# Substitutions in an antibody Fv directed at AdhR

The target was the HTH-type transcriptional regulator AdhR from Alphaproteobacteria.

Target sequence: MRISEAATISGLSADTIRYYEKSGLVPAIKRGPDRLRRFSPENIEWLTLLYWLRKTGMPMKEMRRFAELYRQGASSIPERKAVLLRHEVRLRERRADLDQCSKVLAYKIETYKKIEGDLS

Starting Fv, with heavy (H:) and light (L:) chains each numbered sequentially: VH: QVQLVQSGAEVKKPGASVKVSCKGSGYYFRFFAYHWVRQAPGQRLEWIGEIIPRFGSTKYNQKFKGRVTLTVDISASTAYMELSSLRSEDTAVYYCARGPGPKVRGSGMDIWGQGTLVTVSS VL: DVVMTQSPLSLPVTPGEPASISCRSSQSLVSSDGNSYLNWYLQKPGQSPQLLIYGASNRASGVPDRFSGSGSGTDFTLKISRVEAEDVGVYYCMQSLQTPDTFGQGTKVEIK

Co-folded model of the target and the binder:
Amino acid sequence: MRISEAATISGLSADTIRYYEKSGLVPAIKRGPDRLRRFSPENIEWLTLLYWLRKTGMPMKEMRRFAELYRQGASSIPERKAVLLRHEVRLRERRADLDQCSKVLAYKIETYKKIEGDLS
Amino acid sequence: QVQLVQSGAEVKKPGASVKVSCKGSGYYFRFFAYHWVRQAPGQRLEWIGEIIPRFGSTKYNQKFKGRVTLTVDISASTAYMELSSLRSEDTAVYYCARGPGPKVRGSGMDIWGQGTLVTVSS
Amino acid sequence: DVVMTQSPLSLPVTPGEPASISCRSSQSLVSSDGNSYLNWYLQKPGQSPQLLIYGASNRASGVPDRFSGSGSGTDFTLKISRVEAEDVGVYYCMQSLQTPDTFGQGTKVEIK
């Protein structure tokens, strides 16, 4: 797969994928005889995971640590799992915050509806 | 060649079920979303739902929820739509279509199957 | 559900002339990411739909540059700069921001 397809599938921009490769967040991507990047299915799964971890608030420093563990291969799986479990706790806490935020917004929106009705 | 090939036409009686298959080839099947869209004779296109194999997630048009089930078999590169409790108004051509994977609500459906005519008559 | 309204519903055209199709949504199609989740499809006679435009203005792969999309929010336009005989069929706009995805009524383009 080429970089445009990898971007579409993973959710990352082509520029972000290039940056991630340059920054060591992704293993070096193989190039074909035409010198264009060729993404394996494994590369795409990894990029997709990084997209969601970052989008859901994993700090870049922790993303770099996770990528370092990934490069170590199967021996680092227990540590990689621990990173994901910590992120799962973060997601659970953010979900609770989002639920509370939704209640606050619903109250405020209803207040503004009443004000608009009184102003008419 | 990137394509979606659907199962053949079906004739069903009211109250029956139908299961339409949609086989993808020429690309990595699991990296995309699969939509189902129908078109009754002379009518506009109507979205039924979407399944994303990699994440095991589905979305349904509420009009069909309870009667439609979307599934995939990744090893066979095939998506399925099953519609139960068929009525005469379910007579339509049913299309499967490929969309972008992680952006469930993203870019459009770029590859379409040939369509499957489902006729419901007594 | 987001209602999509197309205009005109029938569009007879002369080859070589421009054509324009309007699509209006009952709600804004702009996501928090700033993108408009509006697509255009062409269904040629006897064929499956094919994607022409995604994200209001991006041509799909293999679509001739005589097709262009514009608009944001609730009002969108598909333009064909010089209509060709192969462009006949029914054109649909579709929103993909809110579930369920919804289509316009279709605009039938035919050669007069």

All structures and outcomes were computed rather than measured, with each effect judged from how the predicted interfaces scored against one another.

(1) The double mutant H:Y28F/H:R54S was predicted to bind far worse than the starting Fv, which remained the working design. In CDR-H1, H:Tyr28 had rested against target Met1 and Pro41. In CDR-H2, H:Arg54 had formed a salt bridge with target Glu45 and a hydrogen bond to target Thr48. The substitutions removed a hydroxyl and a long, positively charged side chain, but the mutant could not be placed reliably on the target, and their effects could not be separated.

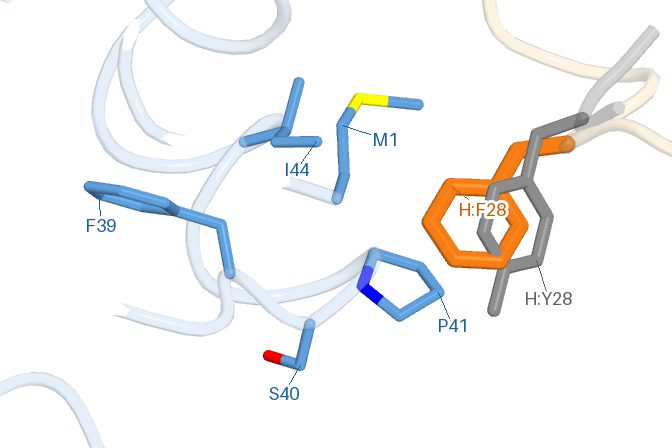
H:Y28F beside target Met1, Pro41 and Ile44, with the old side chain in gray, the new one in orange and target residues in blue. The close-ups each come from a single predicted structure, whose polar contacts are dashed; the text follows the consensus of the predictions, so the two can differ.

(2) H:Y28W was expected to reduce affinity sharply and was set aside. Tryptophan preserved the aromatic character of the residue facing target Met1 and Pro41, yet no dependable binding mode emerged. The larger indole may have been difficult to accommodate in the starting interface.

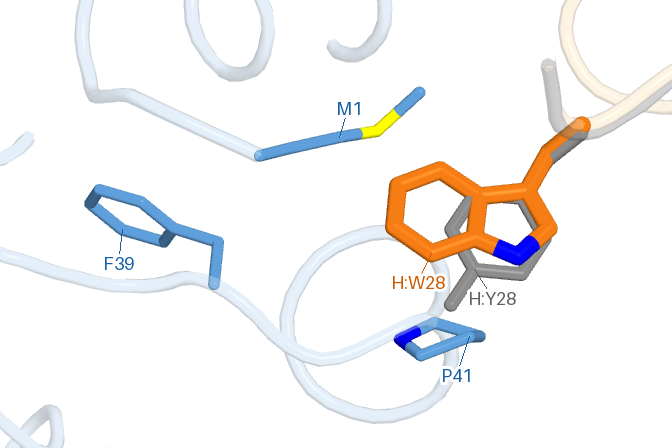
H:Y28W superimposed on the earlier design's pose, with target Met1, Phe39 and Pro41.

(3) With H:Y28N, predicted binding was greatly reduced, and the tyrosine was retained. The position of the Fv became uncertain. A short, polar amide was probably a poor replacement for a broad ring lying against the nonpolar side chains of target Met1 and Pro41.

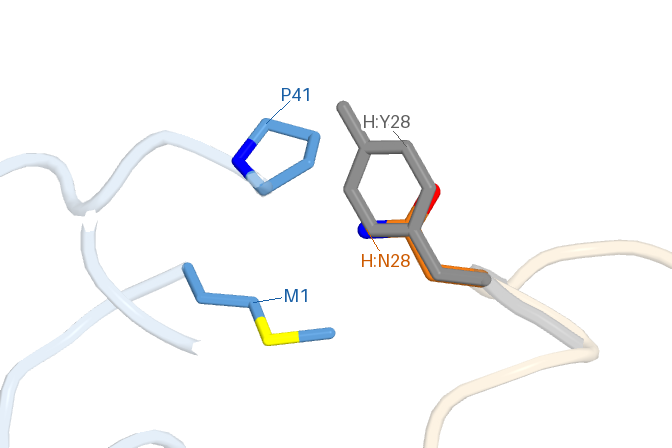
H:Y28N with target Met1 and Pro41.

(4) H:R54Q/H:V104H left predicted binding essentially unchanged and was not carried forward. H:Gln54 only grazed target Glu45 and Thr48, giving up the arginine's salt bridge and hydrogen bond. In CDR-H3, where H:Val104 had made no consistent contact, the histidine lay against target Thr8 and hydrogen-bonded to its backbone. H:Phe55 also gained contact with target Trp52. These gains may have offset the losses, or neither may have mattered much.

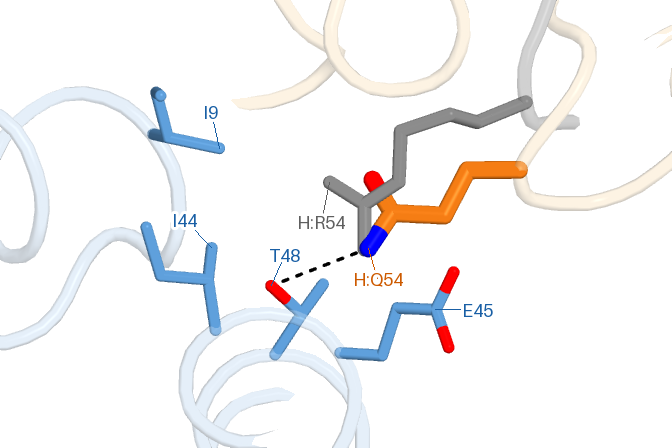
H:R54Q among target Ile9, Ile44, Glu45 and Thr48.

(5) The H:Y28W/H:R30P mutant was far inferior by the score and was discarded. Proline could not supply the salt bridge from H:Arg30 to target Glu45, and it would also have constrained the CDR-H1 backbone. No reliable complex was obtained. Because H:Y28W alone had already caused a large predicted loss, the cost of the proline remained unknown.

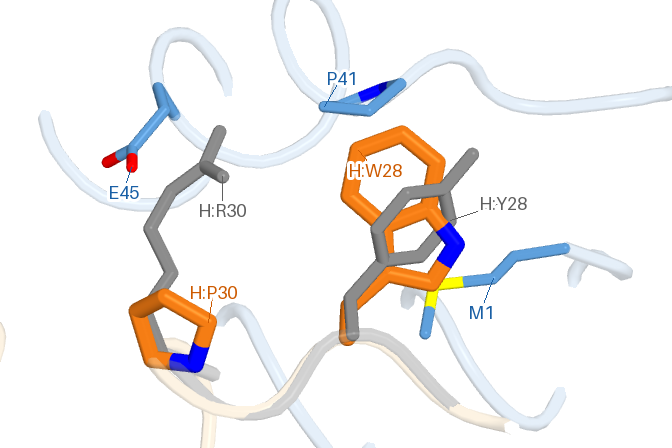
H:Y28W/H:R30P overlaid on the earlier design's pose, near target Met1, Pro41 and Glu45.

(6) H:R30M/H:F32I was expected to be a much weaker binder, so the working design stayed as it was. Methionine kept much of the length of H:Arg30 but lacked the charge that had paired with target Glu45. Isoleucine replaced the ring of H:Phe32, which had only brushed target Ile9. Loss of the salt bridge was a plausible cause, as was a change in loop shape, but the modelled complex was too uncertain to distinguish them.

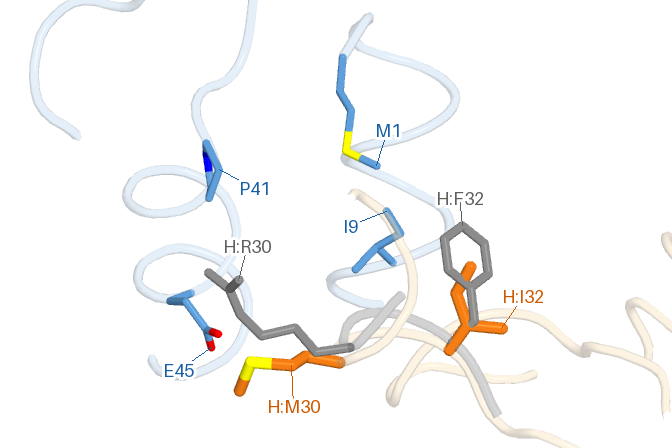
H:R30M/H:F32I placed on the earlier design's pose, with target Met1, Ile9, Pro41 and Glu45.

(7) Predicted binding was reduced by H:F31Y, which was not adopted. H:Phe31 had nestled among target Met1, Ile9, Pro41, Ile44 and Glu45, whereas the mutant had no well-defined placement. These surroundings were largely hydrophobic, so the added hydroxyl may have crowded the site or been buried without a hydrogen-bonding partner.

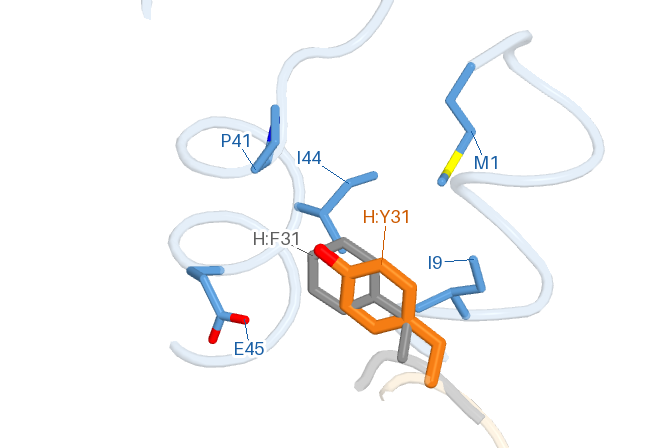
H:F31Y surrounded by target Met1, Ile9, Pro41, Ile44 and Glu45.

(8) H:K103P was predicted to bind better and became the working design. H:Lys103 had touched only target Gly11, whereas the proline met target Ser10, Tyr51 and Trp52. A proline ring stacks well against aromatic side chains and restricts backbone motion, and either property could have helped. The predicted gain came even though H:Arg54 lost its salt bridge to target Glu45 and its contacts with target Thr48, suggesting that these were dispensable in this arrangement.

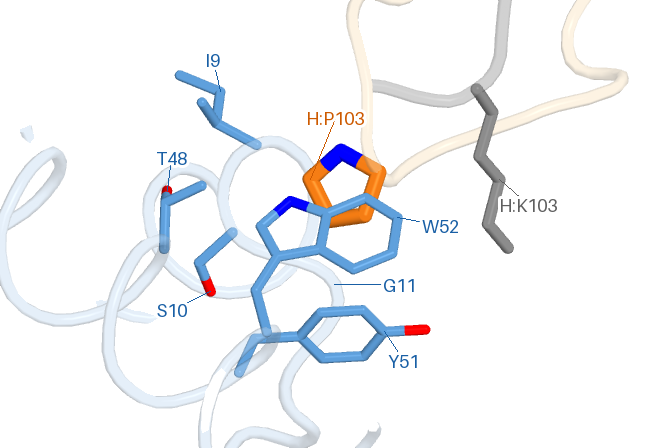
H:K103P near target Ser10, Gly11, Tyr51 and Trp52, with the old binder superimposed on the new pose.

(9) Added to this design, H:Y28G was expected to reduce affinity and was dropped. Glycine made no persistent contact with the target, so the packing against target Met1 and Pro41 disappeared. H:Arg54 recovered its salt bridge with target Glu45, but this apparently did not compensate for the missing ring or for any added flexibility in the loop.

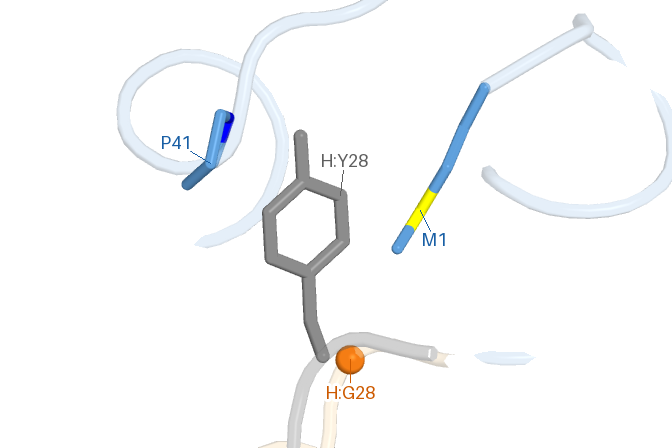
H:Y28G opposite target Met1 and Pro41.

(10) Predicted binding improved with H:V104N, which joined H:K103P in the working design. H:Val104 had by now made glancing contact with target Thr8, Ile9 and Gly11, and the asparagine instead formed a hydrogen bond to the backbone of target Thr8. Histidine had found the same partner in mutant 4, suggesting that this position suited a hydrogen-bonding side chain. Neighbouring adjustments may also have contributed: H:Pro100 reached target Thr8, H:Pro102 reached target Trp52, and H:Arg54 regained its hydrogen bond to target Thr48, although H:Pro103 left target Ser10.

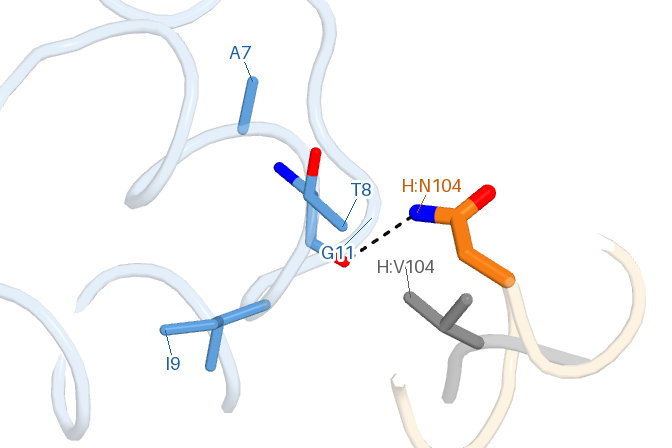
H:V104N alongside target Ala7, Thr8, Ile9 and Gly11.

(11) H:Y28P/H:N104E was predicted to bind much worse, and neither substitution was kept. Proline removed the aromatic ring from target Met1 and Pro41. Glutamate replaced the amide that had bonded to the backbone of target Thr8 with a carboxylate, which cannot ordinarily donate a hydrogen bond. Either change could have been responsible, and no trustworthy structure was available to decide.

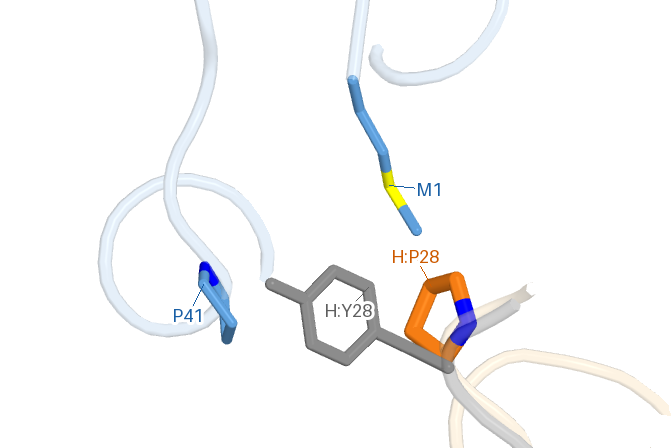
H:Y28P mapped onto the earlier design's pose, beside target Met1 and Pro41.

(12) A large reduction in affinity was expected for H:R30H/H:R54E, leaving the working design unaltered. H:Arg30 had paired with target Glu45, and H:Arg54 had leaned on and hydrogen-bonded to target Thr48. Replacing the arginines with a mostly neutral histidine and an acid probably turned attraction near target Glu45 into repulsion. This reading rested on chemistry alone, since the mutant's orientation on the target was unresolved.

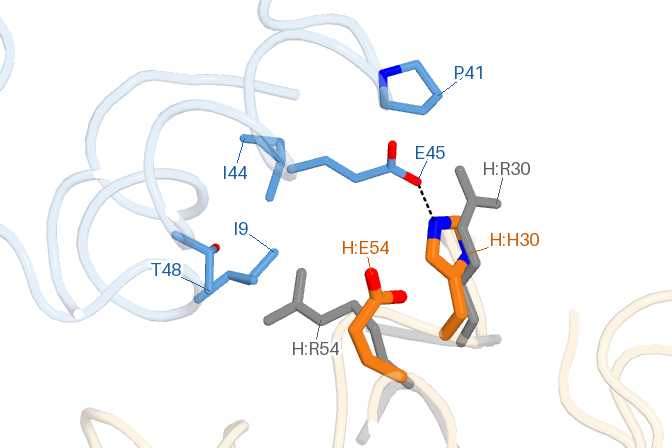
H:R30H/H:R54E with target Pro41, Ile44, Glu45 and Thr48.

(13) When H:Y28W was tried in the design carrying H:K103P/H:V104N, predicted binding was about the same, and tyrosine stayed in place. The indole maintained contact with target Met1 and Pro41 and extended to target Phe39 and Ser40, while H:Phe31 lost contact with target Met1. The wider footprint thus brought no net benefit. The contrast with mutant 2 suggested that the altered CDR-H3 anchored the Fv well enough to tolerate a previously disruptive substitution.

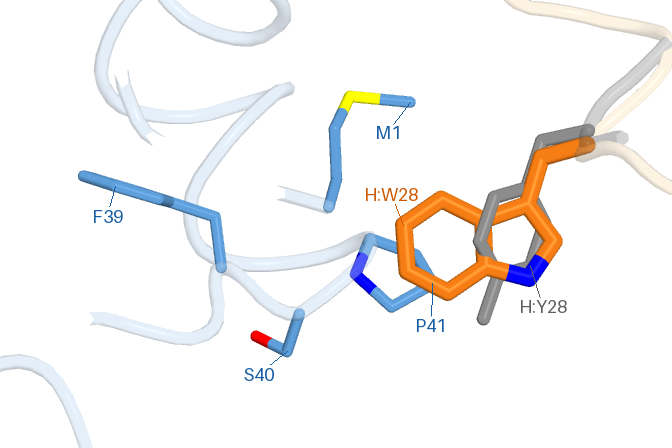
H:Y28W next to target Met1, Phe39, Ser40 and Pro41.

(14) H:F32Y/H:G101P was superior by the score, and both substitutions entered the working design. H:Phe32 had rested on target Ile9, and tyrosine preserved that contact while adding packing and a hydrogen bond to target Glu5. H:Gly101 had lacked a stable contact, whereas proline settled against target Ile9 and probably stiffened CDR-H3. H:Pro102 lost its contact with target Trp52. Both new side chains suited their partners chemically, but neither was tested alone, so the credit belonged to the pair.

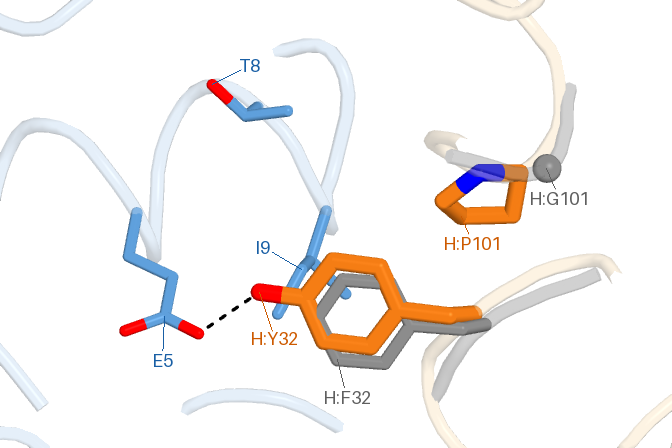
H:F32Y/H:G101P with target Glu5, Thr8 and Ile9.

The best design overall was mutant 14, which carried H:F32Y/H:G101P/H:K103P/H:V104N. It was expected to be a far stronger binder than the starting Fv, although its interface was modelled with only moderate confidence.

Final sequence: VH: QVQLVQSGAEVKKPGASVKVSCKGSGYYFRFYAYHWVRQAPGQRLEWIGEIIPRFGSTKYNQKFKGRVTLTVDISASTAYMELSSLRSEDTAVYYCARGPPPPNRGSGMDIWGQGTLVTVSS VL: DVVMTQSPLSLPVTPGEPASISCRSSQSLVSSDGNSYLNWYLQKPGQSPQLLIYGASNRASGVPDRFSGSGSGTDFTLKISRVEAEDVGVYYCMQSLQTPDTFGQGTKVEIK

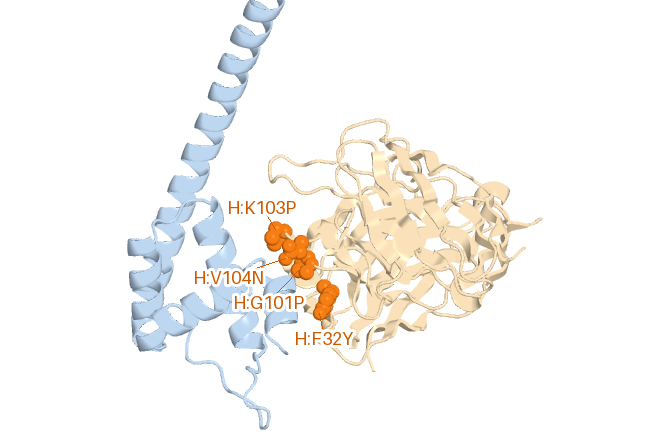
The whole final complex, with the target in pale blue, the binder in pale orange and the side chains that differ from the start as orange spheres.

Taken together, the predictions favored a heavy-chain interface with a hydrophobic centre and polar contacts around it. In CDR-H1, they favored H:Phe31 among target Met1, Ile9, Pro41 and Ile44, and an aromatic residue at H:28 over target Met1 and Pro41, most dependably tyrosine. Positive charge suited target Glu45, which paired with both H:Arg30 and H:Arg54 in the final model, although the latter's contacts came and went. In CDR-H3, the preference was for proline at H:103 against target Tyr51 and Trp52, and for a neutral hydrogen-bonding residue, asparagine, at H:104 beside the backbone of target Thr8. H:Tyr32 and H:Pro101 were favored jointly around target Glu5 and Ile9.

The predictions disfavored small side chains at H:28 and an added hydroxyl at H:31. Removing the charge at H:30, or placing an acid at H:54 or H:104, also accompanied large predicted losses, though only double mutants supplied that evidence.